The target is purine catabolism protein PucG from Thermaceae.

Target sequence: MVLLTPGPTPIHPLVQAALARPMRGHLDPETLATNRRIRGYLEALFGAGEGALLAAMPGSGSLGMEAGLTNLASQGDAVLLLVNGTFGERMVEIAHAYGMHYTVLRAEPGQPIDPQAVQEALSRRQYQLVTLVHGETSTGVINPAAEIAALVREHGAYFMLDAVTTAAMMPLSMVEMGVDYAFTGSQKCLSAPPGLAPFALSRRGRERLGKAHVPGWYSDLTRVAVYWEQEGYFCTSPVLLHFALEEALRLALEEGLEKRYQRARRLYGQVLSLLEELGFSAYAAPEARLHTVLTVRPPQGWSEAEIRKGLYQRGVSVAGGIGPTAGKVLRLGLMGESAREEHYRAFFRALGEVMGKDGLEEAFLERAQPAAV

Starting binder sequence: KTLVQTVAPGVDPYAFKSAEEMKAYAEKNPDKLSVYGDGDEDELEEFWYYLFFYYYYRYRRRR

Co-folded model of the target and the binder:
Amino acid sequence: MVLLTPGPTPIHPLVQAALARPMRGHLDPETLATNRRIRGYLEALFGAGEGALLAAMPGSGSLGMEAGLTNLASQGDAVLLLVNGTFGERMVEIAHAYGMHYTVLRAEPGQPIDPQAVQEALSRRQYQLVTLVHGETSTGVINPAAEIAALVREHGAYFMLDAVTTAAMMPLSMVEMGVDYAFTGSQKCLSAPPGLAPFALSRRGRERLGKAHVPGWYSDLTRVAVYWEQEGYFCTSPVLLHFALEEALRLALEEGLEKRYQRARRLYGQVLSLLEELGFSAYAAPEARLHTVLTVRPPQGWSEAEIRKGLYQRGVSVAGGIGPTAGKVLRLGLMGESAREEHYRAFFRALGEVMGKDGLEEAFLERAQPAAV
Amino acid sequence: KTLVQTVAPGVDPYAFKSAEEMKAYAEKNPDKLSVYGDGDEDELEEFWYYLFFYYYYRYRRRR
């Protein structure tokens, strides 16, 4: 099975081997040393700066999202939620569940958030927290996070970034951008197994933790810090997932985030170019294409369900649309280990069989090689 | 187009039964529910229908 969903992804053999290591206690010296290395890697991954809290919570990326909201805003606090797809809408659901005073700024699916509209909203009232999904997995849109973060900093609000589809597959710097909380899922661009939510909380964000009630016990970042920083007991952690996460982080930083960005970008362009010749079209606006999730409408005469089922029967797993794109698109993962030529060779070979078109793997390989100048 | 909606604590945008009800509530309670956008008067009126059907669709899924 070639796994091309936008997370989970294929797993590197060294990461897979880390899952098979002998079990250790979650407070054993080997585990604590692993946690210290993870913290160092996460600092580099997020550019989090001195004094940041760096950890990985046992849970999905949704726990990372919830913790960001509940640790940086309280019931009744004014929050601005910037939304252009399903994961932005999940932030709205969480803010609603916790009784926040929320403002939702919505752009059309397929379009990025407009920084001018953000500036206007920030001028109308003061917010404790502004949230943004950096790359909307549901639509394949990347938002202008650096530009938005600058506006938020000018207005003195905390800024939370969902980096689930961008962390580990492009350079990020929380310090340079002015981000106070960023998170991802272990099974996304890191290509680790699912089950951990890595995050960084800036020094500025940490200063709030001593001043406000946090409603969730399990997602209270002061308790997470007991385990990850003070090396004390909070709750039992999934130790084998820590070993796998450490190895995935090591590999990502060894390659380098700029190289990983260029790898995804190049492959995205090559894959999309051939898909367009076959009558597919990108869902995301040309100026705002997230390179780690290629979201395409099928050609006329084909449904996404037909193509997806046919691919699966031929050993290739891809995703369909969700939320605003449900039933309308295929979503192709270009995250960590899925962003590899050999996987997309298999994709085009299978797609050719589904569509009754010869030579697609060969056509892809011609695009993947540098053209004679 | 950008649509901006503010919801105060205690307001349940999923509970409205029509776009007209939601709009009427907002007009009577602008400190609790408000909407603005970057369209003209006709486009702004369409935002109320968009919001209602957005929440209606999610409400139906909850049942």

All structures and binding outcomes here are computed, not measured.

## Step 1: V7A

In the prediction, V7A appears to impair binding severely. V7 sits in the binder's first strand, where its backbone hydrogen-bonds to that of target Y102 and its side chain rests against the same residue. Alanine keeps neither interaction, and neighbouring binder A8 loses its packing against target H101. Since alanine has the same backbone groups as valine, the side chain probably helps hold the strands paired. The starting design remains the baseline, the best design so far, on which each mutation is made.

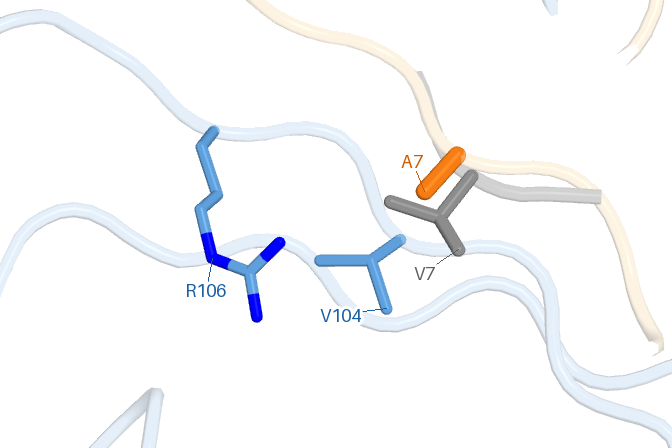
V7A near target V104 and R106, with the old binder laid onto the new pose, the old side chain gray, the new one orange and target residues blue. These views use one predicted model apiece and draw its polar contacts as dashes; a bond that most other predictions lack is treated as absent in the text.

## Step 2: D31L

Scoring D31L suggests poorer predicted binding. This binder loop position only grazes target H101 with either side chain, and binder Y36 even gains a hydrogen bond to target R124. The contacts do not explain the decline, though the loop may prefer a polar residue. D31 stays.

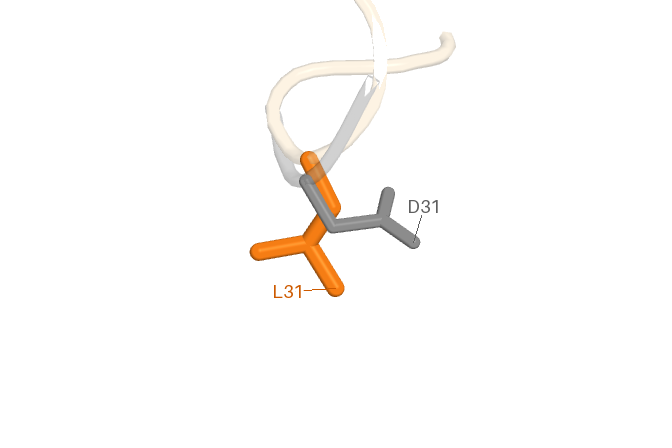
D31L, with no target residue near enough to draw.

## Step 3: R58K

R58K is predicted to be a roughly neutral change. In the binder's second helix, lysine reproduces arginine's packing and salt bridge with target E93, so either positive side chain seems to serve. Elsewhere, binder P13 settles against target H96, while binder Y55 loses its hydrogen bond to target R106. The baseline keeps R58.

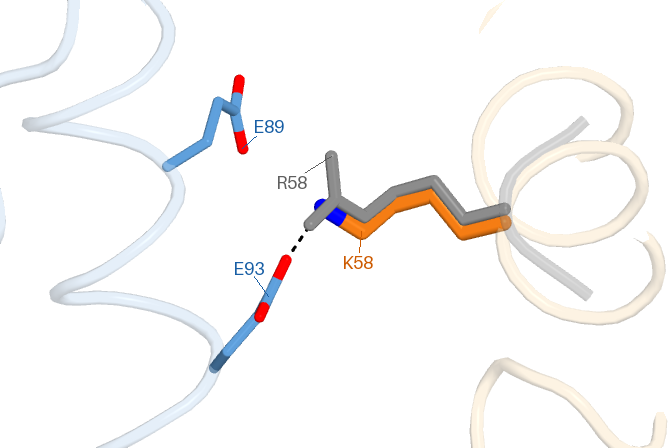
R58K beside target E89 and E93.

## Step 4: V7G

V7G appears to weaken modelled binding sharply. Valine pairs with and packs against target Y102, but with glycine the binder cannot be placed reliably, so there are no new contacts to interpret. Glycine has no side chain to pack and makes the backbone more flexible, and either could undermine the strand. V7 stays.

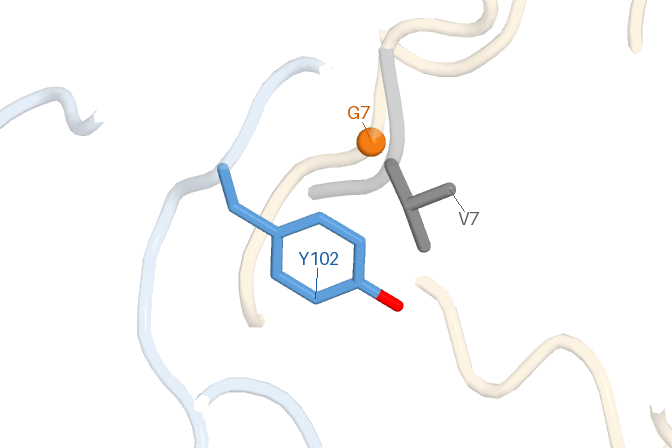
V7G with target Y102.

## Step 5: Y36N

The calculation for Y36N suggests poorer binding. Y36, in the binder's second strand, lies against target R124, whereas asparagine hardly reaches it. That lost contact need not be the cause: asparagine is also a poor strand former and may simply be ill suited here. The mutation is not carried forward.

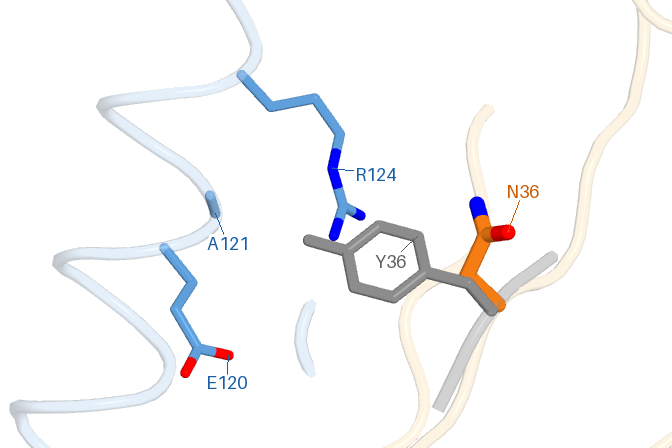
Y36N near target E120, A121 and R124.

## Step 6: D12G

D12G probably makes a much worse binder, according to the prediction. D12 lies in a binder loop and only brushes target H96, yet the glycine variant has no dependable placement on the target. So faint a contact cannot explain this. Aspartate may help shape the loop, which glycine would loosen. D12 stays.

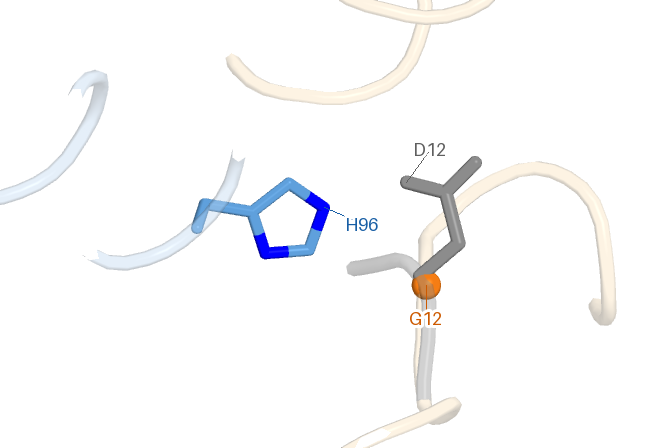
D12G near target H96.

## Step 7: V7L

V7L appears to impair predicted binding. Leucine preserves the backbone pairing and packing with target Y102, and binder P13 gains contact with target H96. However, binder A8 comes away from target H101, and binder Y55 loses its hydrogen bond to target R106. Leucine fares less badly than alanine or glycine, suggesting that hydrophobic bulk helps but valine's compact, beta-branched shape fits best. The baseline keeps V7.

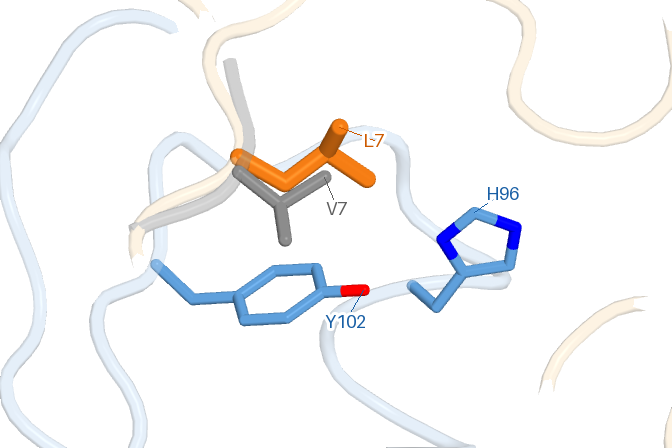
V7L with target H96 and Y102.

## Step 8: V4L

Modelling V4L suggests poorer binding. In the binder's first strand, valine touches target L105, while leucine also reaches T103 and A121. Binder P9 gains contact with target M100, but binder Q5 and Y55 lose their hydrogen bonds to target R106, and binder A8 leaves target H101. The larger side chain may buy local packing by disturbing the fit elsewhere. V4 stays.

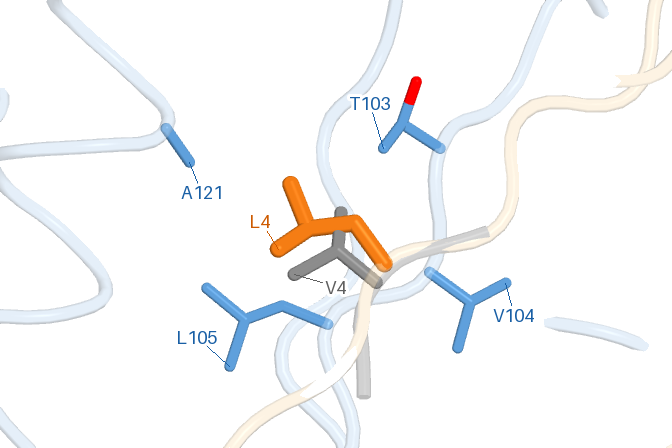
V4L among target T103, V104, L105 and A121.

## Step 9: Q5Y

Q5Y is predicted to give a better binder. Like glutamine, tyrosine at this first-strand position pairs with the backbone of target V104 and hydrogen-bonds to target R106, but it also packs against both. A flat ring suits valine's nonpolar surface and arginine's long side chain, which plausibly explains the gain. Meanwhile, binder Y54 replaces Y55 as a hydrogen-bond partner of target R106, and binder P13 meets target H96. Q5Y joins the baseline.

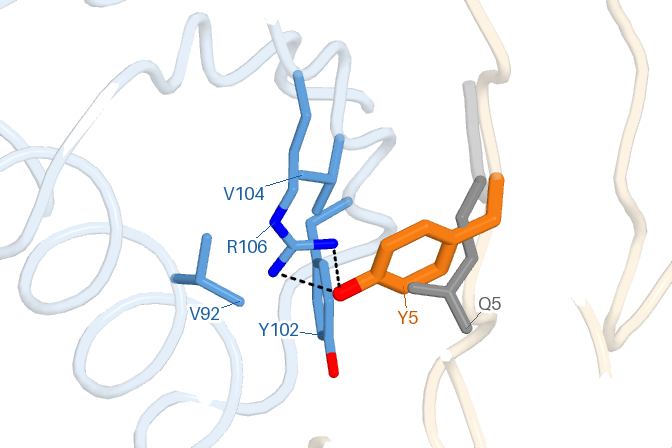
Q5Y with target V92, Y102, V104 and R106.

## Step 10: Y36A

Y36A appears to have little effect on predicted binding. Alanine gives up most of the contact with target R124, and binder P13 no longer rests on target H96. The ring therefore seems dispensable, and the earlier decline may reflect asparagine itself, although the baseline has changed since then. Y36 is retained.

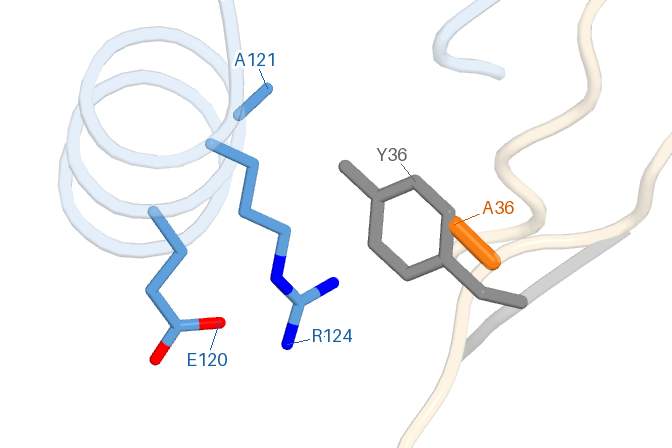
Y36A near target E120, A121 and R124.

## Step 11: Y54N

Scoring Y54N suggests essentially unchanged binding in the model. Y54, in the binder's second helix, packs against and hydrogen-bonds to target E89 and R106, while asparagine merely skims E89. The tyrosine's contacts may bring little net benefit, perhaps because polar groups must shed water to make them. The baseline keeps Y54.

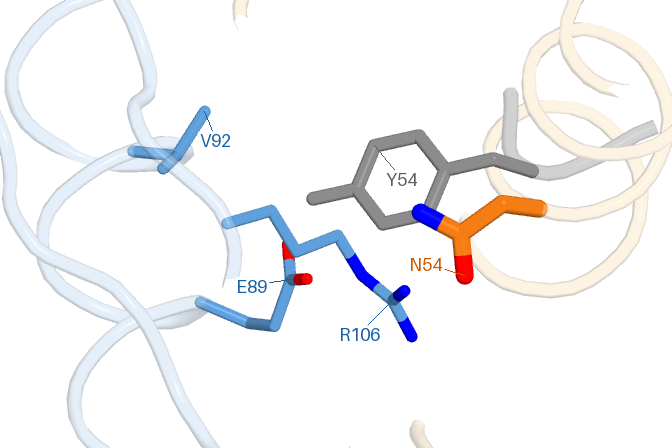
Y54N near target E89, V92 and R106.

## Step 12: D31N

D31N is probably neutral for computed binding. Asparagine, like aspartate, makes only glancing contact with target H101. Set beside the decline with leucine, this suggests that the binder loop favors a small polar residue without needing a negative charge. D31 stays.

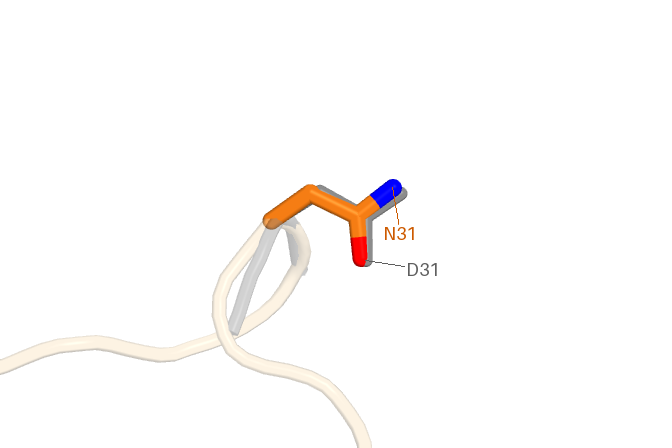
D31N, with no target residue within drawing range.

## Step 13: L3F

L3F appears to improve predicted binding. In the current baseline, this first-strand residue makes only marginal contact with target V104 and R106, and the same holds for phenylalanine. Elsewhere, binder T2 loses its packing against target A117. These contacts do not account for the improvement. L3F joins Q5Y in the baseline.

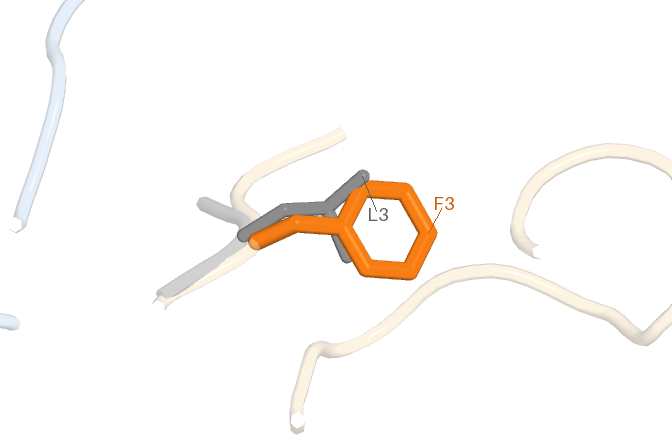
L3F, with no target residue close enough to show.

## Step 14: Y5H

The calculation for Y5H suggests about the same binding. Histidine keeps the backbone pairing and packing with target V104 and the hydrogen bond to target R106. Packing against R106 disappears, as does a hydrogen bond from binder Y55 to target Y102. Both rings cover V104 where glutamine does not, so that may be the useful contact. Y5 stays.

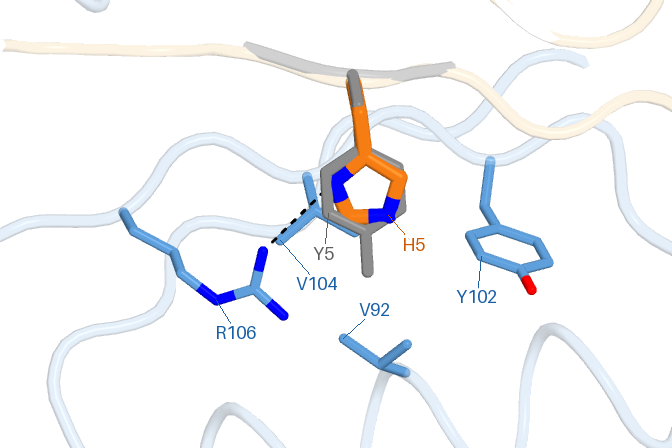
Y5H with target V92, Y102, V104 and R106.

## Step 15: T6Y

T6Y is predicted to give a far worse binder. In the binder's first strand, threonine hydrogen-bonds to target T103 and nestles against it. Tyrosine instead bonds to target H101 and leans on target R125. Binder F3 gains backbone pairing with target R106, but binder Y5 and Y54 lose their hydrogen bonds to that arginine, and binder A8 loses its packing against H101. The ring is probably too long to reproduce threonine's close fit. T6 stays.

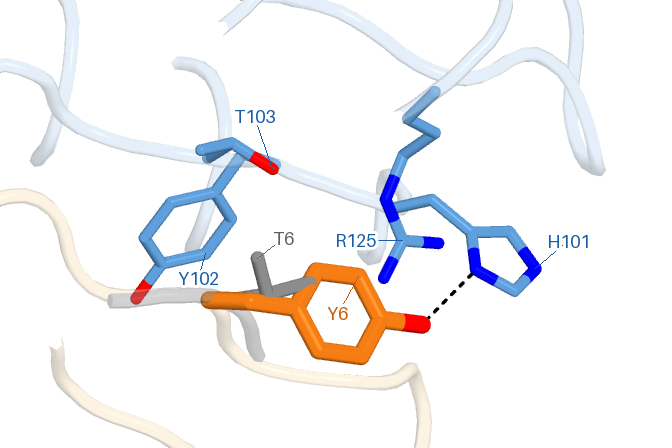
T6Y among target H101, Y102, T103 and R125.

## Step 16: Y54F

Y54F appears to strengthen modelled binding. Without its hydroxyl, this helix residue gives up its hydrogen bond and packing with target R106, stays against target E89 and picks up target V92. Binder F3 gains backbone pairing with R106 and binder Y50 gains a hydrogen bond to E89, while binder Y5 loses its bond to R106. Since asparagine makes little difference here, the benefit probably comes from a nonpolar ring meeting V92, or from the accompanying rearrangement. Y54F joins the baseline.

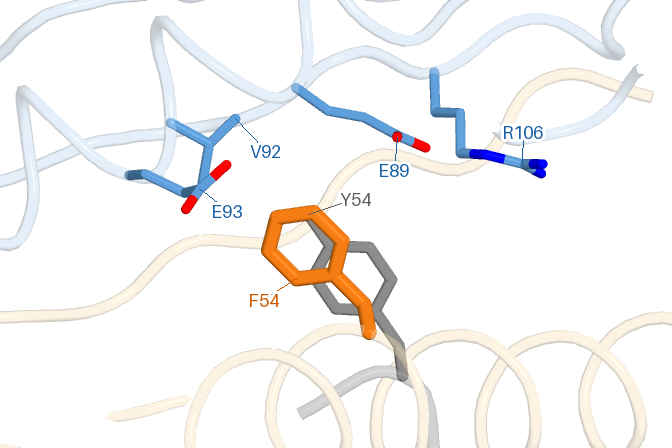
Y54F with target E89, V92, E93 and R106.

## Step 17: E45D

Scoring E45D suggests that predicted binding is about unchanged. Neither side chain makes a lasting contact with the target from this position in the binder's second helix, and the negative charge is conserved. The baseline keeps E45.

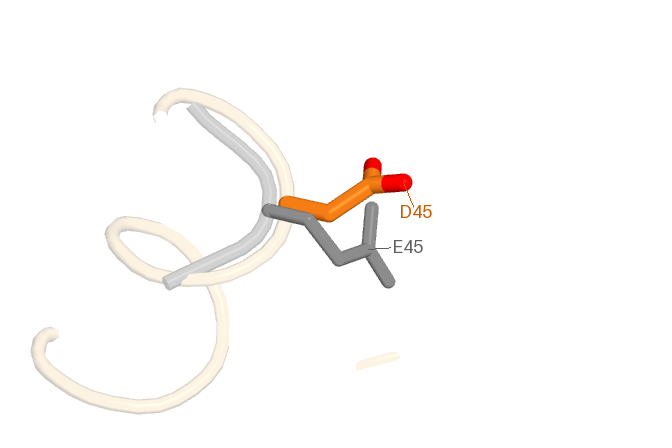
E45D, with no target residue near enough to appear.

## The final design

The best design carries L3F, Q5Y and Y54F. It is predicted to bind far better than the starting design, and its interface is modelled with confidence.

Final binder sequence: KTFVYTVAPGVDPYAFKSAEEMKAYAEKNPDKLSVYGDGDEDELEEFWYYLFFFYYYRYRRRR

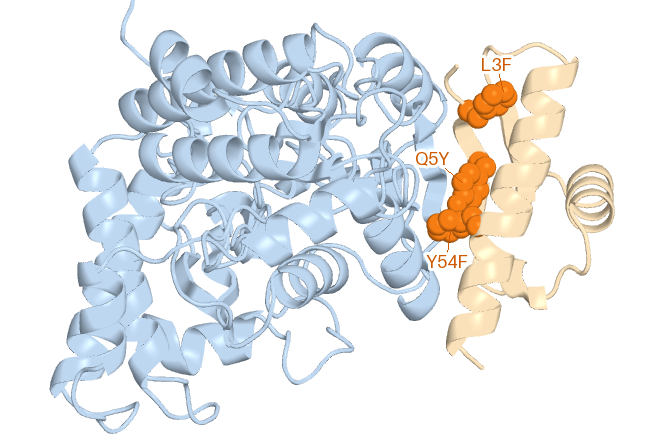
The whole final complex, with the target pale blue, the binder pale orange and the side chains changed by L3F, Q5Y and Y54F as orange spheres.

## What this target wants from a binder

The predictions favor a binder strand that pairs with the target's strand, joining the backbones of binder F3, Y5 and V7 to target R106, V104 and Y102, respectively. Compact, beta-branched side chains do best among those tried at binder positions 4, 6 and 7: valine against target L105, threonine against T103 and valine against Y102. Binder position 5 favors a ring, tyrosine or histidine, over target V104. Position 3 favors phenylalanine over leucine, for reasons the contacts leave open.

On the binder's second helix, the predictions favor a nonpolar ring at position 54, against target E89 and V92, and accept arginine or lysine at position 58, opposite target E93.

They disfavor shrinking binder V7, enlarging V4, T6 or V7, and placing glycine at position 12, leucine at 31 or asparagine at 36. Positions 12 and 31 scarcely meet the target, so even loop residues at the edge of the interface can matter to predicted binding.